Student: One residue stands out to me on this target: an aspartate partway along a helix, at the heart of the site. The target is the transposase IS110-like N-terminal domain-containing protein from Lactobacillus, perhaps just one domain of it.
Target sequence: MKQNIIFGIDVSSKSSTVCVVIDRIKQGETFKITNDSFGYQDLLDRLNQYLITPLVVFEATGVYSLSLQAFFRRLSYQVFKA
The starting binder is an antibody Fv, a heavy-chain and a light-chain variable domain.
Starting sequence: VH: EVQLQESGPSLVKPSQTLSLTCSVTGDSRSRLMWSWIRKFPGNKLEYMGYIAGETMAYYHPSLKSRISITRDTSKNQYYLQLNSVTTEDTATYYCASYTLDVWGAGTTVTVSS VL: DIVLTQSPATLSVTPGDSVSLSCRASQSVRNHVHWYQQKSHESPRLLIKYASELLSGIPSRFSGSGSGTDFTLSINSVETEDFGMYFCQQRNPYSNTFGGGTKLEIK

This is the structural model for those sequences.
Amino acid sequence: MKQNIIFGIDVSSKSSTVCVVIDRIKQGETFKITNDSFGYQDLLDRLNQYLITPLVVFEATGVYSLSLQAFFRRLSYQVFKA
Amino acid sequence: EVQLQESGPSLVKPSQTLSLTCSVTGDSRSRLMWSWIRKFPGNKLEYMGYIAGETMAYYHPSLKSRISITRDTSKNQYYLQLNSVTTEDTATYYCASYTLDVWGAGTTVTVSS
Amino acid sequence: DIVLTQSPATLSVTPGDSVSLSCRASQSVRNHVHWYQQKSHESPRLLIKYASELLSGIPSRFSGSGSGTDFTLSINSVETEDFGMYFCQQRNPYSNTFGGGTKLEIK
């Protein structure tokens, strides 16, 4: 059975807030990641715990999402801007 | 439940290319990232590299000139190719998920004349 | 590159003893250290992720602690099934290294 797994990311200047939604149902509390390699590693580990590749959607103002986008592009992980 | 199994030759001659296959079974789609690890005689582990998506791979710097990790999504298989092997490449080779929570059974490869 | 140094190399104990295994990183890895057990004839098994998060199904006698550069795996009251190799690992997309391992063996 196919699940619709979405990681919604609200990118700010110092950190990003992540919300996980499965089949339109929010999963647990939102959490924060730092906008650096440690924060992005935490995010990647969470993504890799699912058997179905999650959809990653982000919102950002200005240039704050460039490091997030560069990280995922280097991994060939397609991400979408809301 | 995801299961991994390595397959390939158990004996390879020096200067040849070692080719191993990781077969992924269990229900549903493959994860994005998959790893190869080896354990040398003497119980030392080396992270060899991973593949992400279709074309992105990371390789341990000491192996970068002679390693290739590829995938065939239609067969749900991942491949390790290690060129120009020497006896120092004798090891047990494992495939694993990127977070290393799922490991294959391992396959022992001896490099010898 | 980040070097992980595990000590001791070998630890000989009697079942029932409590032990601690050390892993030291050459630079800070925050809490990004993971611990694995490998028994004879088995594949490695992830015990602890992010320094202290015990995986489901791992006995509660196992625990982990530390941050930055100094990390410890503790086993309260070693059981006979616990003998084998223990490895620490640091992992990020651009660097992934294991420690040299600690052999836990029966005295």
What holds that aspartate?

Tutor: That is the target's D45. In the starting design, light-chain R91 forms a salt bridge with it, light-chain Y50 hydrogen-bonds to it, and heavy-chain T99 rests against it. The target's D36 and D42 add more negative charge, while its F38, L44, F71 and L75 offer greasy surface. Numbers simply count along each chain shown. Structures and outcomes alike are computed here, not measured, so real binding remains unknown.

Student: The first round brings two heavy-chain replacements, S28G in CDR-H1 and D101K in CDR-H3. What did the old residues do?

Tutor: S28 only grazes the target's L51, and D101 has no steady contact. The pair ranks far higher and becomes the working design. G28 still grazes L51 and K101 touches nothing steadily, so the contacts don't explain the gain. Swapping a negative charge for a positive one may suit an acidic site, but the two replacements aren't separated.

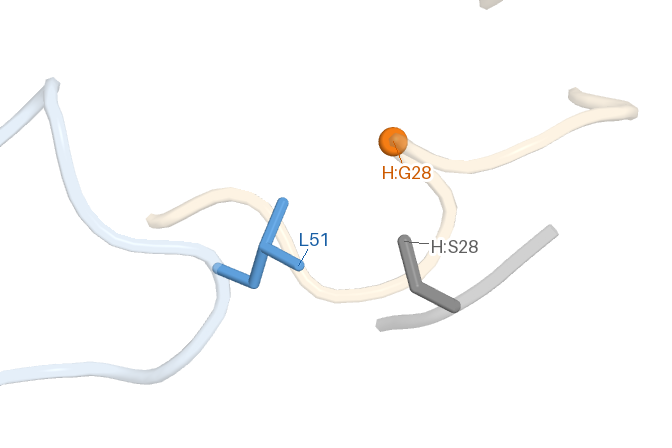
Heavy-chain S28G near the target's L51, with the old side chain in gray, the new one in orange and the target's residue in blue. Dashes in these pictures mark polar contacts in a single prediction; a bond that most other predictions lack is treated as absent in the text.

Student: Next come two light-chain replacements, H32K in CDR-L1 and R91S in CDR-L3.

Tutor: H32 lies against the target's F38 and Q41 and hydrogen-bonds to D42, while R91 holds its salt bridge with D45. With both replaced, predicted affinity falls sharply, and the working design stays. The model finds no trustworthy placement for this variant, so there are no new contacts to read. Serine has no charge to offer D45, which may contribute, though H32K could matter as much.

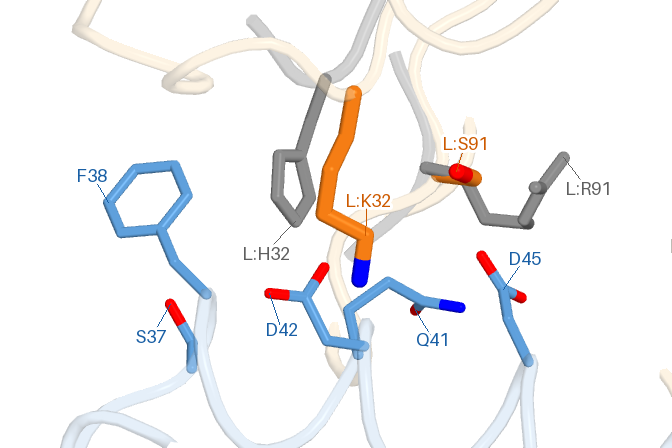
Light-chain H32K and R91S, the variant laid onto the earlier design's pose, with the target's S37, F38, Q41, D42 and D45.

Student: Now the heavy chain again: S30I in CDR-H1 and Y98I in CDR-H3.

Tutor: S30 brushes the target's L51 and I52. Y98 does more, hydrogen-bonding to Q41 and packing against L44 and N48. The modelled interface deteriorates badly, so neither replacement is kept. I98 touches only N48, and heavy-chain L32 loses Y77; small gains by heavy-chain R29 on L51 and light-chain N92 on S37 don't make up for it. Isoleucine's side chain cannot hydrogen-bond to Q41, a likely part of the loss, but S30I came along too.

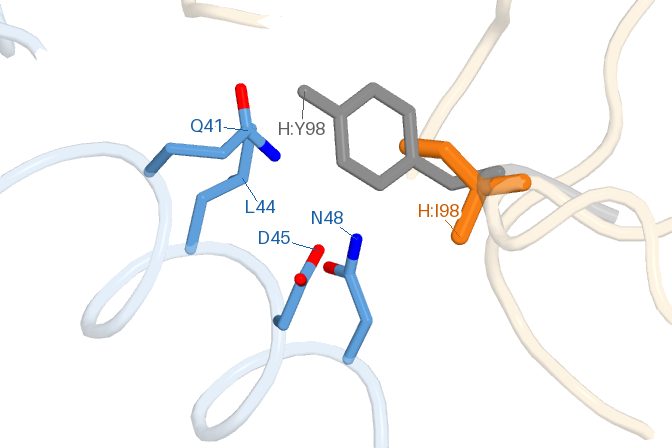
Heavy-chain Y98I beside the target's Q41, L44, D45 and N48.

Student: The following round has R91S once more, this time with its light-chain neighbor N92D.

Tutor: R91 still bridges to the target's D45, and N92 hydrogen-bonds to S37. The double variant ranks far lower and is set aside. Again no reliable pose emerges. One positive charge is gone and a negative one has arrived beside an acidic site, which is probably unfavorable, but the two effects can't be told apart.

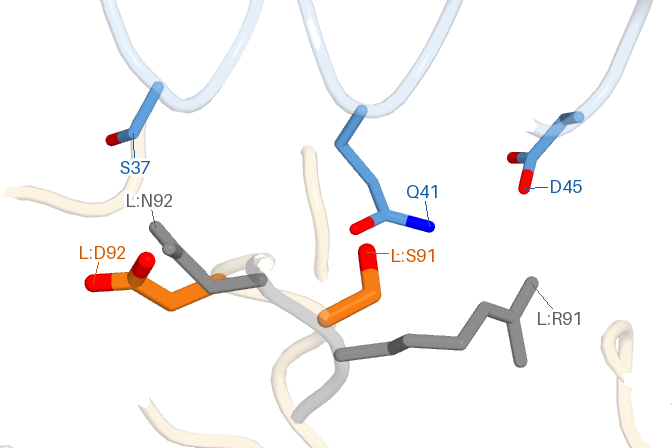
Light-chain R91S and N92D near the target's S37, Q41 and D45.

Student: What about light-chain N92S by itself?

Tutor: The residue at stake is the one that hydrogen-bonds to the target's S37. Predicted affinity decreases, though not drastically, and N92 stays. S92 merely skims Q41, and the nearby light-chain Y94 loses its contact with S37. Serine is polar but smaller than asparagine, so it may simply fall short.

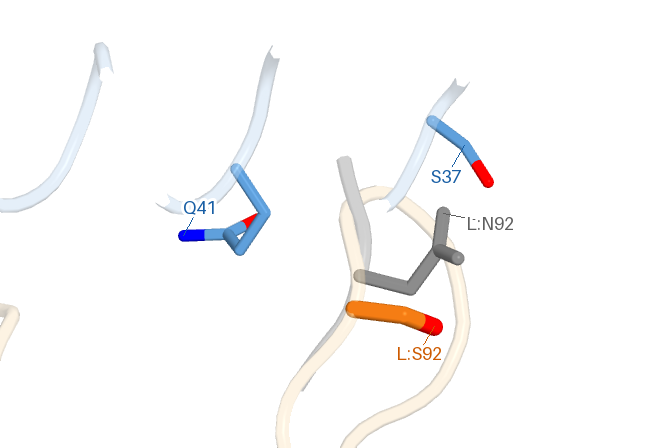
Light-chain N92S with the target's S37 and Q41.

Student: Another single replacement: light-chain R30S, in CDR-L1.

Tutor: R30 forms a salt bridge with the target's D36 and also lies on F38. Without it, the design ranks far lower, and the arginine is retained. The model no longer places the binder with any certainty. As nothing else changed, the drop belongs to this replacement; a small, uncharged serine probably can't replace arginine's charge and reach.

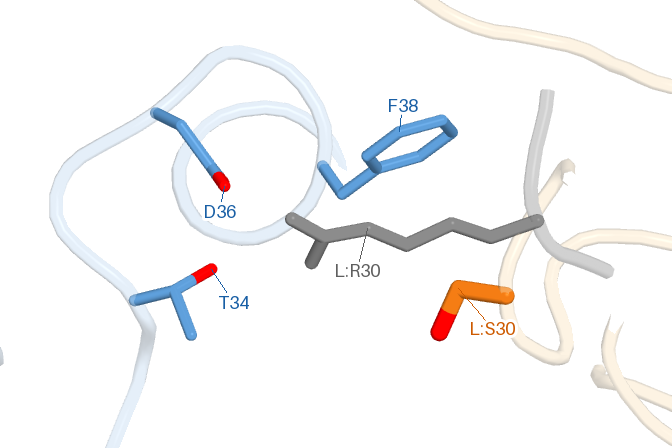
Light-chain R30S near the target's T34, D36 and F38.

Student: Then a round pairs heavy-chain Y98T with light-chain R30Q. Both old residues are familiar by now.

Tutor: Yes, Y98 works on the target's Q41, L44 and N48, and R30 on D36 and F38. The modelled interface deteriorates, less severely than with R30S, and the working design is unchanged. T98 hydrogen-bonds to N48 and packs there, but leaves Q41 and L44. Q30 keeps a hydrogen bond to D36 and its place on F38. Glutamine is polar but uncharged, and threonine lacks an aromatic ring; either loss could account for the result.

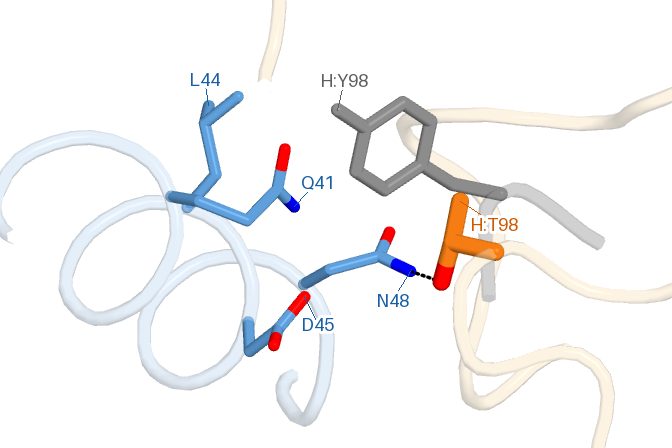
Heavy-chain Y98T with the target's Q41, L44, D45 and N48.

Student: Light-chain V29Y sits right beside R30. Does V29 do much?

Tutor: Very little: it just grazes the target's F38. Yet predicted affinity falls a long way, and valine remains. No dependable pose is available to show why. Tyrosine is much larger, so crowding is a reasonable guess.

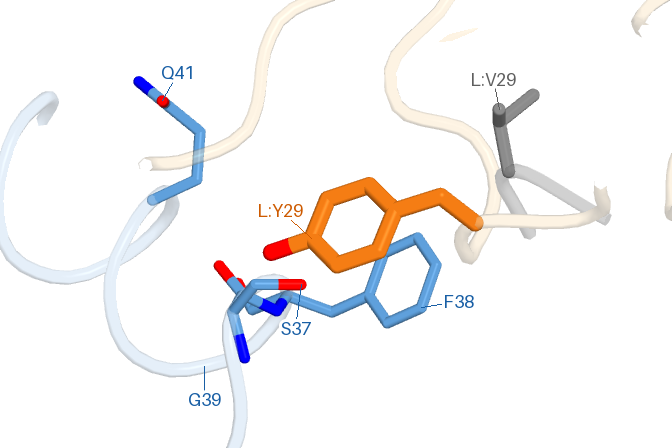
Light-chain V29Y, the variant laid onto the earlier design's pose, with the target's S37, F38, G39 and Q41.

Student: Back to the heavy chain, with D27N in CDR-H1 and Y50R in CDR-H2.

Tutor: D27 skims the target's L51, and Y50 packs against L75. This pair ranks lower and isn't adopted. N27 behaves much as D27 did, but R50 hardly meets L75, and heavy-chain M33 loses N48. A charged side chain is probably a poorer match for leucine than an aromatic one, though D27N hasn't been tested apart.

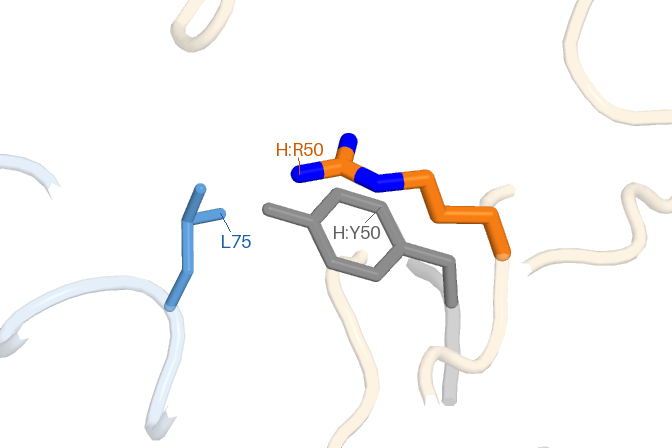
Heavy-chain Y50R at the target's L75.

Student: Two light-chain CDR-L3 replacements follow, N92D and P93D.

Tutor: N92 has its hydrogen bond to the target's S37, and P93 nestles against S37, Q41 and F71. The outcome is a steep drop in predicted affinity, so both originals stay. The variant has no pose worth interpreting. Two new negative charges near an acidic, partly greasy surface are likely unwelcome, but the share of each is unknown.

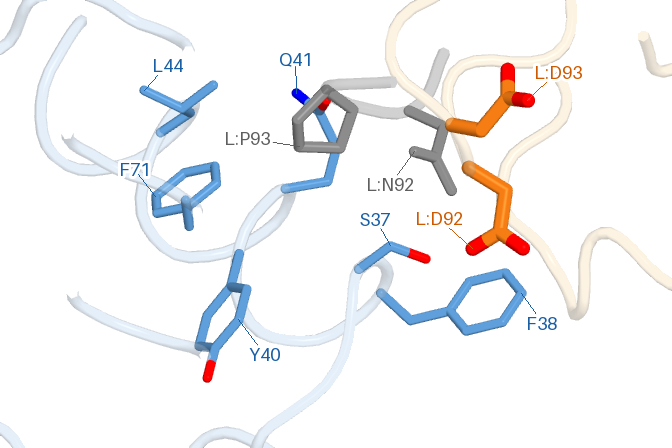
Light-chain P93D and N92D, the variant laid onto the earlier design's pose, with the target's S37, F38, Y40, Q41, L44 and F71.

Student: Light-chain V29Y returns, now with R30V.

Tutor: So the light contact with the target's F38 and the salt bridge to D36 are both in play. The variant ranks far lower, and the working design holds its place. The model again gives no settled arrangement. Valine cannot answer D36's charge, and V29Y was already harmful alone, so this round can't show how much R30V adds.

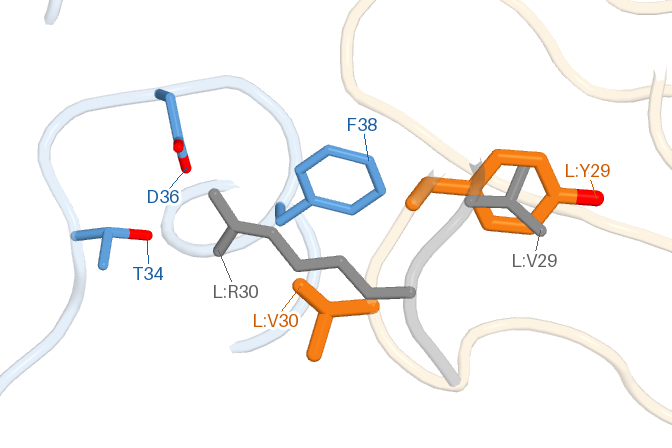
Light-chain R30V and V29Y, the variant laid onto the earlier design's pose, with the target's T34, D36 and F38.

Student: Next are A57F and Y58F in the heavy chain's CDR-H2.

Tutor: A57 brushes the target's L75, and Y58 has no steady contact. With two phenylalanines there, the modelled interface deteriorates, and the replacements are dropped. Neither new ring finds a lasting contact. The contacts offer no clear explanation beyond the extra bulk at 57 earning nothing.

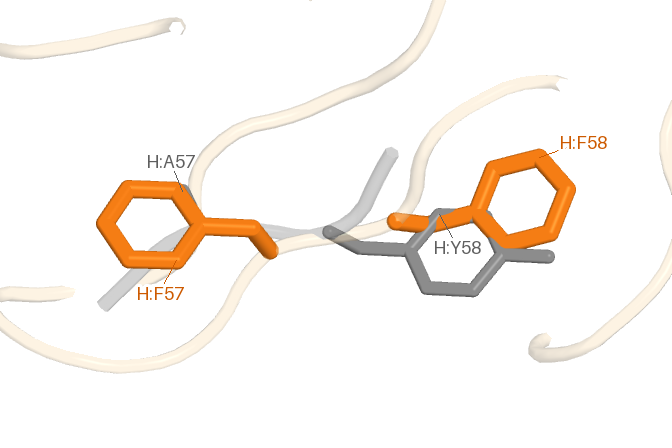
Heavy-chain A57F and Y58F, the old binder laid onto the new pose, with no target residue close enough to draw.

Student: Then heavy-chain A52S in CDR-H2 comes with light-chain N31K in CDR-L1.

Tutor: A52 barely meets the target's L75, and N31 touches nothing steadily. The modelled interface improves, and both replacements join the working design. S52 now hydrogen-bonds to the backbone of L75 and packs on it, while heavy-chain M33 gives up N48. K31 makes no steady contact. Serine's added polar group is a plausible source of the gain, but a helpful positive charge from K31 can't be excluded.

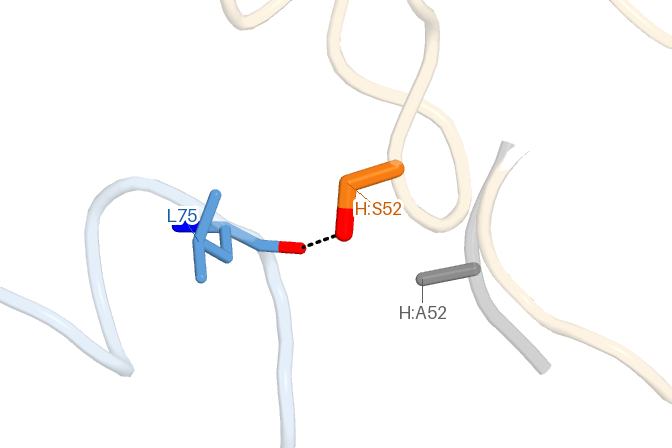
Heavy-chain A52S at the target's L75.

Student: Now light-chain Y50G in CDR-L2, together with P93Q in CDR-L3.

Tutor: Y50 hydrogen-bonds to the target's D42 and D45 and packs on D45; P93 covers S37, Q41, L44 and F71. Predicted affinity falls, and neither replacement is carried forward. G50 reaches nothing, while Q93 keeps F71 and gains a hydrogen bond from its backbone to Q41. Contacts elsewhere shift both ways. Glycine has no side chain to meet the aspartates, a likely cost, though P93Q may share the blame.

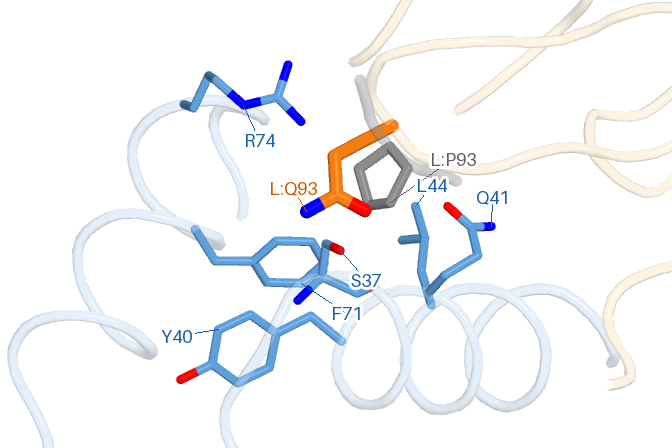
Light-chain P93Q near the target's S37, Y40, Q41, L44, F71 and R74.

Student: A single heavy-chain replacement is next, L32M in CDR-H1.

Tutor: L32 packs on the target's T53 and Y77. The variant ranks higher, and M32 enters the working design. It packs on the same two residues, while heavy-chain S30 loses a backbone hydrogen bond to T53. Methionine keeps the nonpolar character, but the listed contacts don't reveal why it does better.

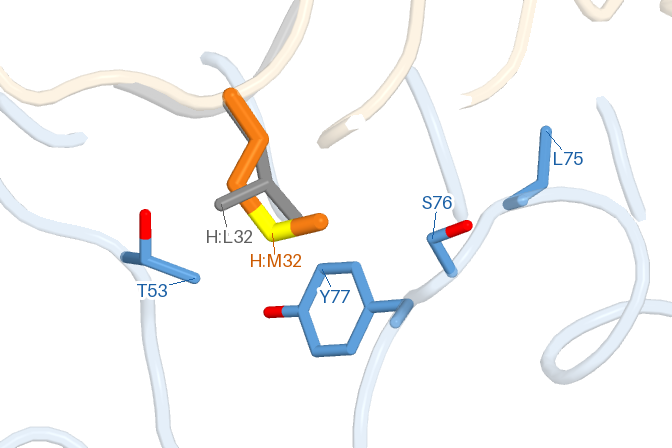
Heavy-chain L32M with the target's T53, L75, S76 and Y77.

Student: And light-chain V33L, also in CDR-L1?

Tutor: V33 has no steady contact with the target. Predicted affinity stays about level, so valine is kept. L33 doesn't touch the target either, which fits one nonpolar residue standing in for another away from the interface.

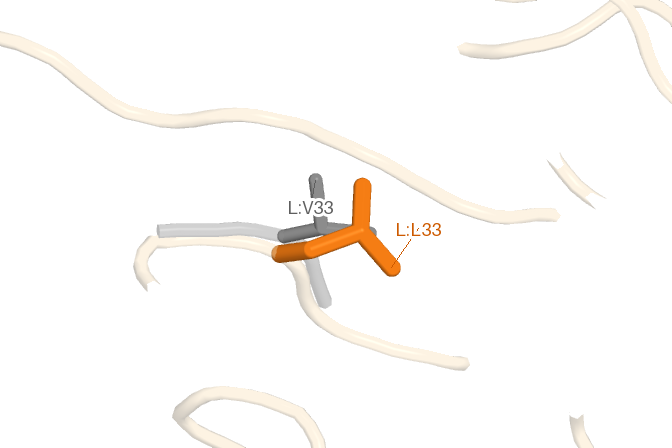
Light-chain V33L, with no target residue close enough to draw.

Student: Heavy-chain E54D, in CDR-H2?

Tutor: E54 just brushes the target's S76. The ranking hardly moves, and glutamate stays. D54 brushes S76 too; the charge is the same and the side chain only slightly shorter.

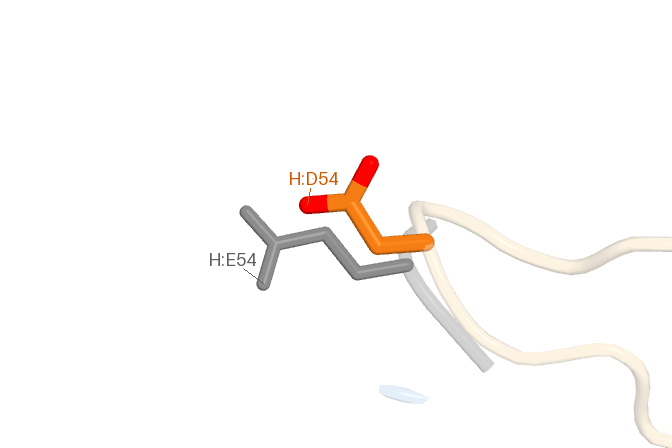
Heavy-chain E54D, with no target residue close enough to draw.

Student: Which design comes out best overall?

Tutor: The one carrying heavy-chain S28G, L32M, A52S and D101K with light-chain N31K. It ranks far higher than the start, and its modelled interface is confident.
Final sequence: VH: EVQLQESGPSLVKPSQTLSLTCSVTGDGRSRMMWSWIRKFPGNKLEYMGYISGETMAYYHPSLKSRISITRDTSKNQYYLQLNSVTTEDTATYYCASYTLKVWGAGTTVTVSS VL: DIVLTQSPATLSVTPGDSVSLSCRASQSVRKHVHWYQQKSHESPRLLIKYASELLSGIPSRFSGSGSGTDFTLSINSVETEDFGMYFCQQRNPYSNTFGGGTKLEIK

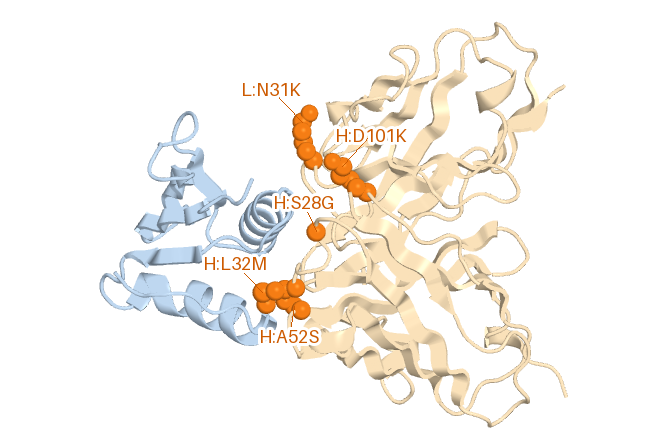
The whole final complex, target pale blue and binder pale orange, with side chains that differ from the start as orange spheres.

Student: So what does this target want from a binder?

Tutor: The predictions favor positive charge facing its aspartates. Light-chain R30, for D36, has the firmest support: serine alone is very costly, and glutamine and valine also rank lower in combinations. R91, for D45, looks similar, but was only ever replaced alongside something else. Light-chain H32 and Y50 also serve the acidic patch, with the same caveat.

Student: And the rest of the surface?

Tutor: Keep a tyrosine at heavy-chain 98, where it can both pack and hydrogen-bond; isoleucine and threonine each rank lower, always with a partner. Heavy-chain Y50 and M32 supply nonpolar contact around L75, T53 and Y77, and S52 adds a predicted hydrogen bond to L75's backbone. At light-chain 92, asparagine is favored over serine, and P93 suits the patch around F71 better than the pairs containing aspartate or glutamine did. Avoid new negative charge in CDR-L3 and a bulky tyrosine at light-chain 29. Finally, the large gain from S28G with D101K comes without new contacts, so treat its cause as open.